# Mutational analysis of a minibinder against a histidine phosphatase family protein

The target is a histidine phosphatase family protein.

Target sequence: MSVVQGHPKFDPNRLKQGGYVLYFRHGSAEVGKDIKDNSKEHWWQSTDPSLTRQLDDKGTRQALSIGSAMREEHIPVDEVLCSEFRRTEDTAFLMGLGRPQRSSDLTPLAYDDSTLPERIEKHLNHEPAPGNNTILVAHGHVTELFGELDEGDAAVFDPGAGKSEFVGFIDYEDWNLQ

Starting binder sequence: MKISELEIPESGIKKLKKIARKYYEAIDSDDDDDDDDDKKFDEAQDELVSIADDLIKYLKKKKQ

A model of the two together, with the target as the first chain:
Amino acid sequence: MSVVQGHPKFDPNRLKQGGYVLYFRHGSAEVGKDIKDNSKEHWWQSTDPSLTRQLDDKGTRQALSIGSAMREEHIPVDEVLCSEFRRTEDTAFLMGLGRPQRSSDLTPLAYDDSTLPERIEKHLNHEPAPGNNTILVAHGHVTELFGELDEGDAAVFDPGAGKSEFVGFIDYEDWNLQ
Amino acid sequence: MKISELEIPESGIKKLKKIARKYYEAIDSDDDDDDDDDKKFDEAQDELVSIADDLIKYLKKKKQ
Repeated sequence: MSVVQGHPKFDPNRLKQGGYVLYFRHGSAEVGKDIKDNSKEHWWQSTDPSLTRQLDDKGTRQALSIGSAMREEHIPVDEVLCSEFRRTEDTAFLMGLGRPQRSSDLTPLAYDDSTLPERIEKHLNHEPAPGNNTILVAHGHVTELFGELDEGDAAVFDPGAGKSEFVGFIDYEDWNLQ
Repeated sequence: MKISELEIPESGIKKLKKIARKYYEAIDSDDDDDDDDDKKFDEAQDELVSIADDLIKYLKKKKQ
């Protein structure tokens, strides 16, 4: 018999003041498979589902609906970053919160994964533009930073006080439309 | 209401994905002018946002 563990929630209304970094795991991506074979040059950047997973219709709906909820609530966003995987860039584009910028710092599997948490923490520690939030769209490979993260869910960080603090989750199901 | 209570129909998904693909393909044509590419990307995303928000607003009203 399993017991669901504690999962601290962050109230999305707090994002209206800005100052947070949201780390999203890309939307549902059940089309295709990651080959994880670096003899295929840049396989992680491909649009070919035989080389790397692609966003599916559920993931597309997740991204569109999250973006719409955030815009309806006038949540301020300045920077949007994604990994070099197409599924994260597609999620970020579909959210419609600004032009996503690719960052190798957010990319697992293609480089030395032992450095991945440090590369991600650089962005979690970076203060957003005044009055705004930063969006990162990436993967769930870094559970040591915030535990498990399901597709379409976000871990929220407060970079104030010099080192970023995990302040809770916003699950896909937590977003409201007014 | 929660966003999980709404479901964008398949036809809407196809339309919105076509916009994303079309503008990504145009931007990938590598024209050294970064400002022009940014403008095309921004316009594509604005079009997508307008359609998505109108569709979600319609679906929300219909469910209520």

All structures and binding outcomes described here are computed from modeled complexes, not measured.

## 1. L6M+E10R+Q45I

Carrying L6M+E10R+Q45I, the binder is predicted to bind much more weakly than the parent sequence, here the starting design. M6 still touches target L177, and R10 turns a like-charge approach to target D57 into a salt bridge. However, Q45, in the second helix, hydrogen-bonds to the backbone of target F93 and G98. Isoleucine cannot, which may outweigh the new charge pair.

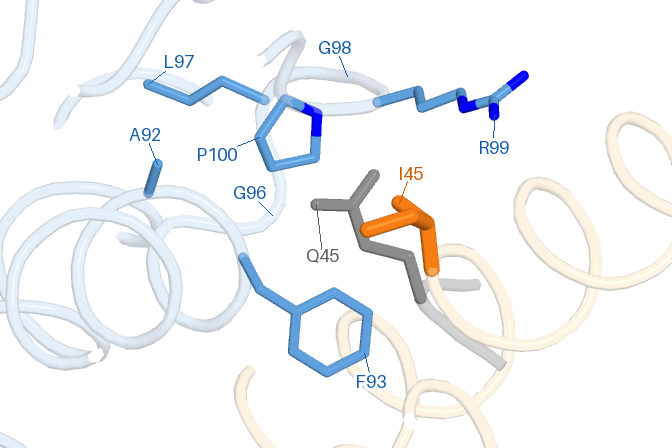
Q45I beside target F93, G96 and G98, with the old side chain gray, the new one orange and target residues blue. Only one of the repeated predictions is pictured each time, with dashes for its possible hydrogen bonds; the text counts only contacts that most of the models share.

## 2. E7Y+I13R+V49E

Predicted affinity following E7Y+I13R+V49E falls sharply relative to the parent sequence. No reliable bound arrangement emerges, so the new contacts are unknown. Originally, E7 pairs with target R61, I13 lies against target D57, T60 and R61, and V49 meets target R71 and G96. Placing arginine near R61 while removing its acidic partner is plausibly unfavorable.

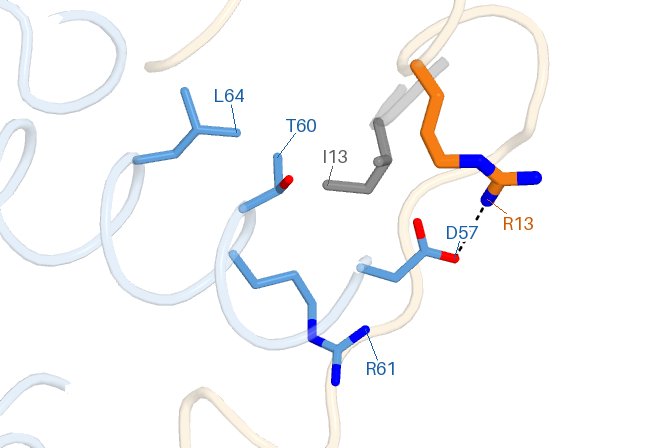
I13R with target D57, T60, R61 and L64.

## 3. D38Y+A52M+I56H

With D38Y+A52M+I56H, modeled binding drops. In the second helix, Y38 rests against target R99 without the former salt bridge, although binder D42 supplies one. M52 reaches further over target L64 and S68, and H56 adds hydrogen bonds to target S65 and S68. These richer contacts do not explain the decline.

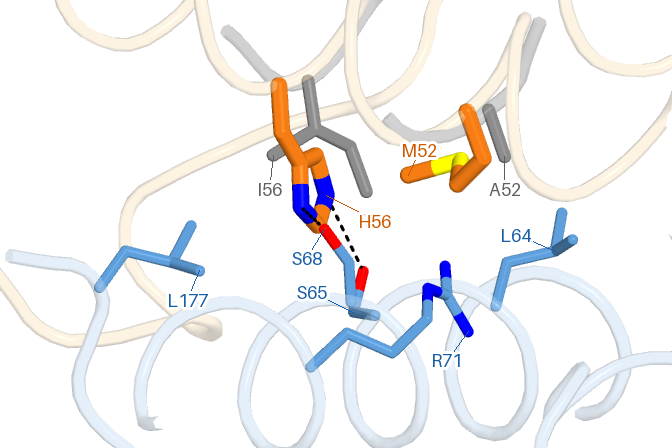
I56H and A52M near target L64, S65, S68 and L177.

## 4. K2H+I3W+D38E

Between the parent sequence and the K2H+I3W+D38E variant, the parent is the better predicted binder. In the N-terminal loop, I3 nestles among target S65, I66, Y172, W175 and L177. Tryptophan, perhaps too bulky, keeps W175 but otherwise shifts to target S68 and A69. H2 loses the hydrogen bond to target N176, while E38 preserves the salt bridge to target R99.

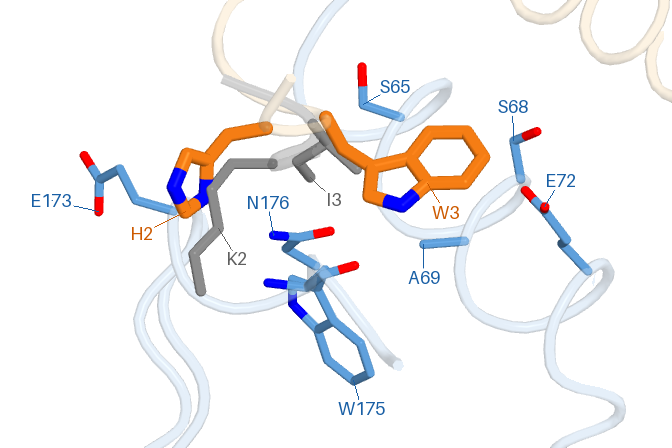
I3W and K2H near target S68, A69, W175 and N176.

## 5. I3K+E10D+F41Y

The I3K+E10D+F41Y variant is probably a far weaker binder than the parent sequence. K3 finds no lasting partner, and binder M1 and K2 lose their hydrogen bonds, suggesting that the largely nonpolar site rejects a charge. D10 gains a salt bridge to target R61 but remains near the like-charged target D57. Y41 retains phenylalanine's contacts with target F93, R99 and P100.

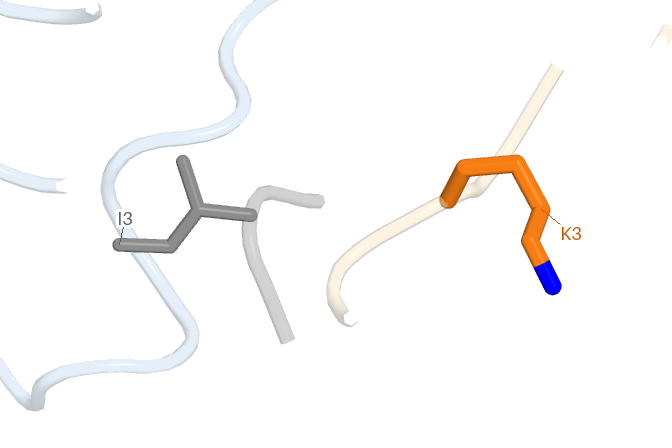
I3K, with the old binder laid onto the new pose and no target residue near enough to draw.

## 6. I3E+Y24E+F41Y

Following I3E+Y24E+F41Y, computed affinity decreases greatly, and the binder shifts on the target. Glutamate at position 3 disengages just as lysine does. In the first helix, Y24 lies against target R86 and E89, whereas E24 sits near target D90, where repulsion is likely. Y41 again keeps its contacts.

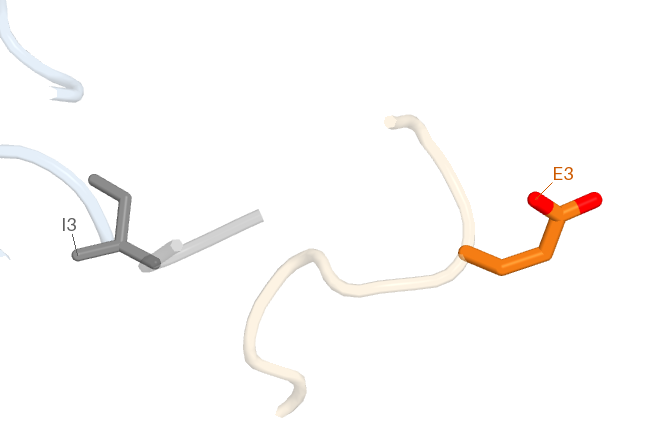
I3E, with the old binder superposed on the new pose and no target residue within drawing range.

## 7. I3V+V49I+D53L

When I3V+V49I+D53L is tried, modeled binding weakens. V3 preserves most of isoleucine's contacts but no longer reaches target I66, and I49 keeps target R71 while leaving G96. L53 forfeits aspartate's hydrogen bond to target S68 and salt bridge to R71, a likely cost on this polar patch.

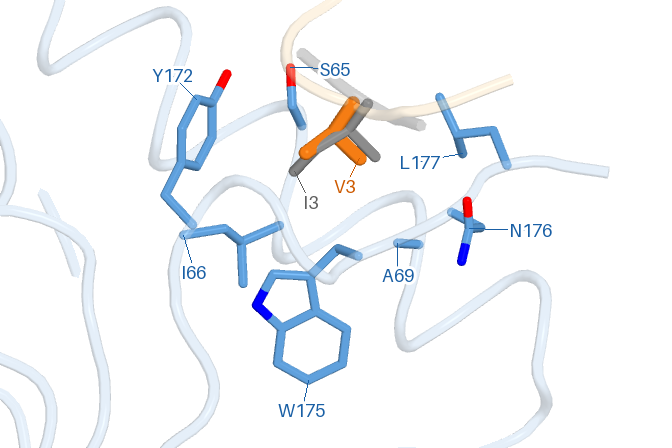
I3V among target S65, I66, Y172, W175 and L177.

## 8. I8L+P9M+V49I

Of the parent sequence and the I8L+P9M+V49I variant, the parent is predicted to bind far better. I8 touches target L64 and hydrogen-bonds through its backbone to target R61; neither L8 nor M9 holds a contact. I49 keeps valine's partners. Since binder M1 and K2 also lose contacts, the loop's shape may depend on the branched isoleucine, the rigid proline or both.

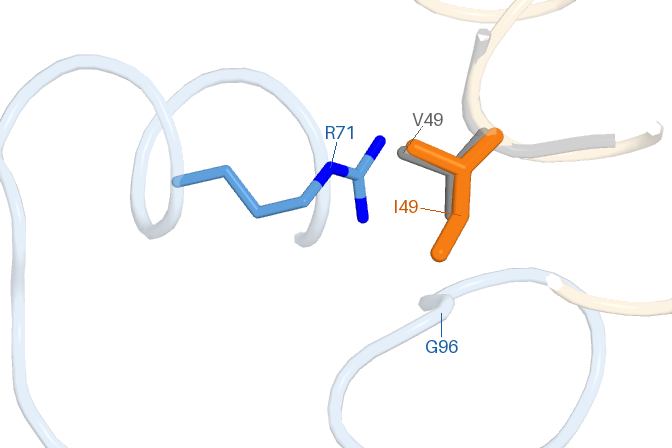
V49I beside target R71 and G96.

## 9. K2I+K17F+Y24L

Carrying K2I+K17F+Y24L, the binder is expected to be much weaker than the parent sequence. I2 moves from target N176 to E173, and binder I3 slips off target I66 and Y172. F17 still touches target T60 but cannot form lysine's salt bridge with D57. L24 exchanges target R86 and E89 for D90, perhaps because that surface prefers a flat ring.

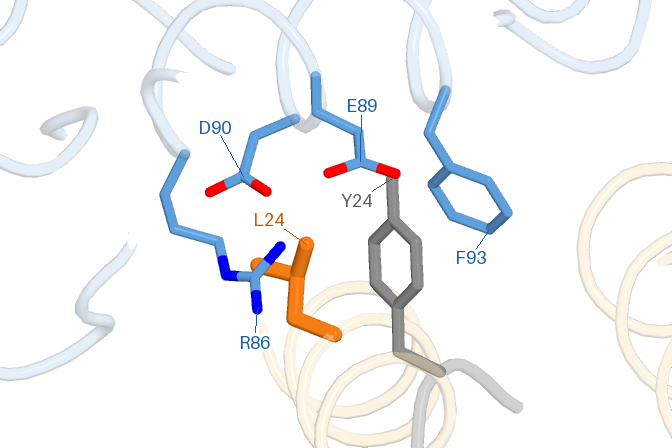
Y24L with target R86, E89, D90 and F93.

## 10. I8A+I13V+V49A

Predicted affinity after I8A+I13V+V49A decreases steeply. Each mutation shortens a nonpolar side chain: A8 lets go of target R61 and L64, V13 loses target D57, and A49 loses target G96. As with leucine, alanine at position 8 accompanies a loosened N-terminus, consistent with I8 positioning the loop.

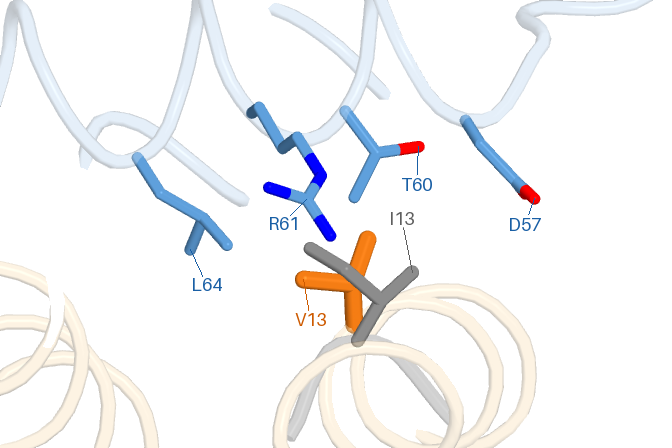
I13V near target D57, T60 and R61.

## 11. I3S+S4N+I8E

With I3S+S4N+I8E, binding drops markedly in the model. None of the new residues stays in contact, and S4's contact with target Y172 disappears along with those of I3 and I8. Polar replacements for both isoleucines probably leave the loop without a hydrophobic hold.

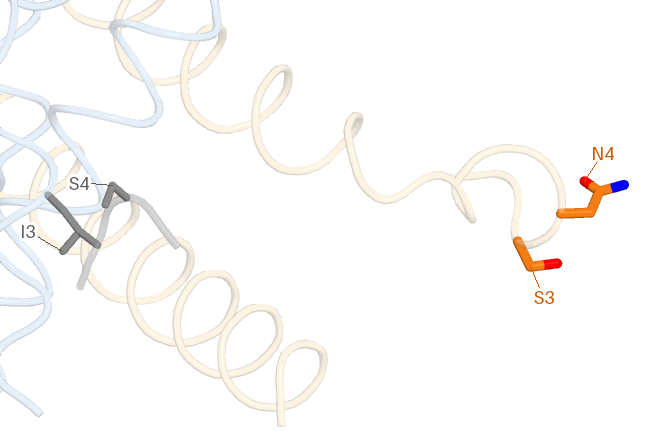
I3S and S4N, with the old binder overlaid on the new pose and no target residue close enough to show.

## 12. L16A+Y24F+L48A

Of the parent sequence and the L16A+Y24F+L48A variant, the better predicted binder is the variant, which becomes the new parent. F24 gives up the hydrogen bond to target E89, yet stays against R86 and E89 and adds F93. A16 still meets target L64, while A48 only grazes target L64, F93 and L94. Smaller side chains may let the helices settle differently, but no mutation is tested alone. The K2 bond to target N176 is lost here too, so it appears dispensable.

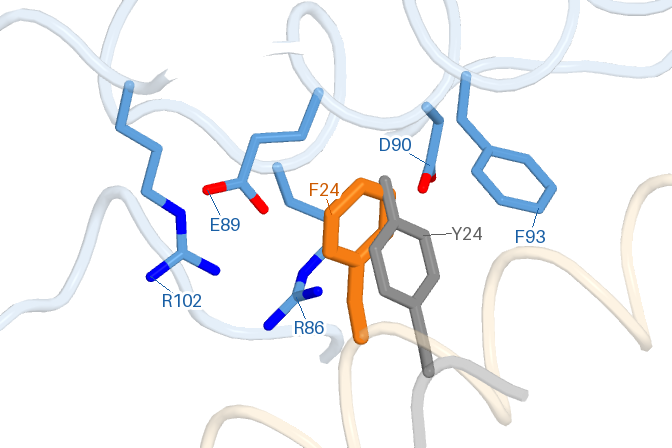
Y24F against target R86, E89 and F93.

## 13. I3V+L6H+V49Y

Carrying I3V+L6H+V49Y, the binder is probably far weaker than the new parent sequence. V3 leaves its site, unlike in step 7, and H6 loses leucine's contact with target S65. Y49 gains a hydrogen bond to the backbone of target G96 but leaves L64, and this apparently cannot compensate for the released loop.

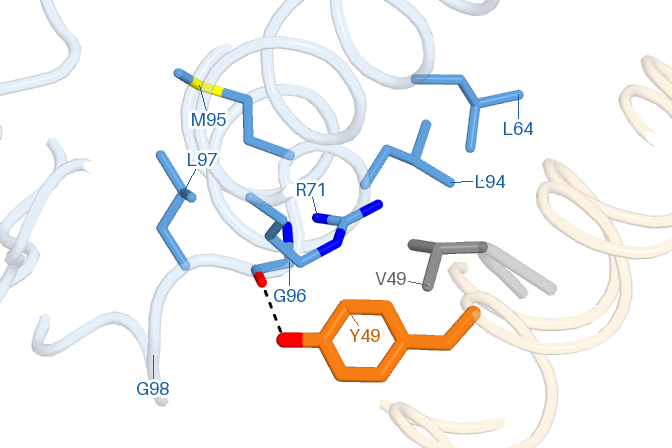
V49Y near target L64, R71 and G96.

## 14. I13L+D36E+D37S

Following I13L+D36E+D37S, predicted affinity is roughly maintained, and the parent sequence is kept. L13 covers target D57, T60 and R61 as isoleucine does. Position 36 stays out of contact, and S37 gains a backbone hydrogen bond to target R99. Binder K17 loses its salt bridge to target D57 without an evident net penalty.

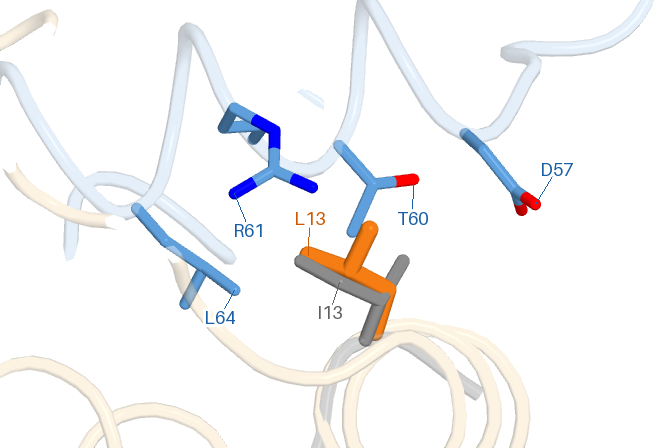
I13L beside target D57, T60 and R61.

## 15. R21S+D37L+I56V

With R21S+D37L+I56V, modeled binding rises, and this variant becomes the parent sequence. S21 drops arginine's contact with target T47, and L37, like aspartate, only brushes target R99. V56 keeps target E72 and L177 but leaves S68, while binder I3 gains target E173. The contacts offer no clear explanation for the gain.

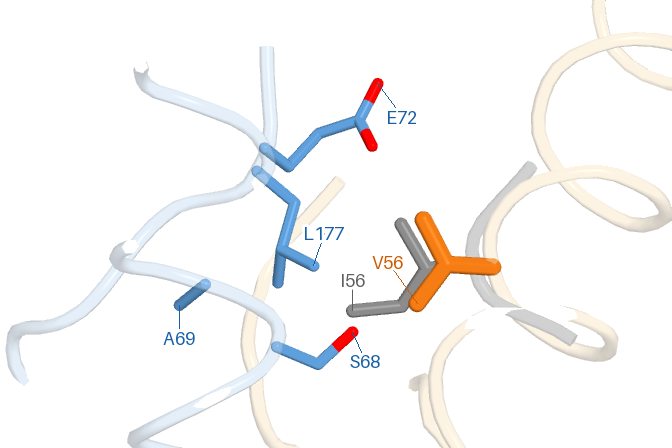
I56V near target S68, E72 and L177.

## 16. I13V+D31S+D38Q

Neither the parent sequence nor the I13V+D31S+D38Q variant is predicted to bind appreciably better, so the parent stays. V13 retains isoleucine's contacts, suggesting that it is not the main liability in step 10. Position 31 remains away from the target. Q38 hydrogen-bonds to target R99, and binder D34 takes over the salt bridge. Q45 loses its bonds to the target backbone, so their loss alone may not explain step 1.

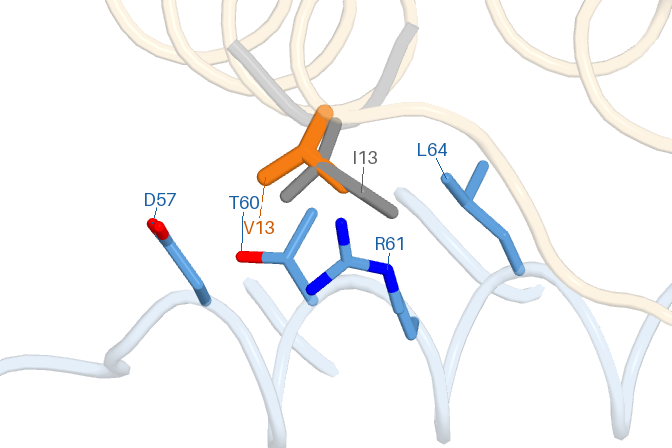
I13V with target D57, T60, R61 and L64.

## The best design and what the target favors

The best design combines L16A+Y24F+L48A with R21S+D37L+I56V. It is predicted to bind better than the starting design, and its interface is modeled with confidence.

Final binder sequence: MKISELEIPESGIKKAKKIASKYFEAIDSDDDDDDDLDKKFDEAQDEAVSIADDLVKYLKKKKQ

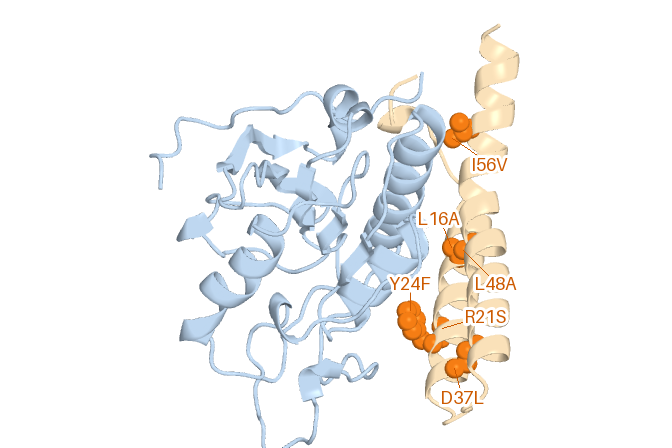
The final complex, with the target pale blue, the binder pale orange and side chains that differ from the start as orange spheres.

Although mutations are always tested in groups, the predictions consistently favor an intact N-terminal loop: isoleucine at binder position 3, against target I66, Y172 and W175, and at position 8, against target L64. Along the helices they favor aromatic rings at binder positions 24 and 41 around target F93, an aliphatic residue at 13, and small nonpolar residues at 16, 48, 49 and 56. Binder Q45, K17 and D53 are worth retaining for their polar contacts with the target's backbone, D57 and R71, respectively, while position 38 accepts aspartate or glutamine opposite target R99.

The predictions disfavor charged, polar or bulky residues at binder position 3, replacement of I8, and loss of the ring at 24. Extra hydrogen bonds or salt bridges do not by themselves signal better predicted binding, and both improving steps mostly make side chains smaller or less polar.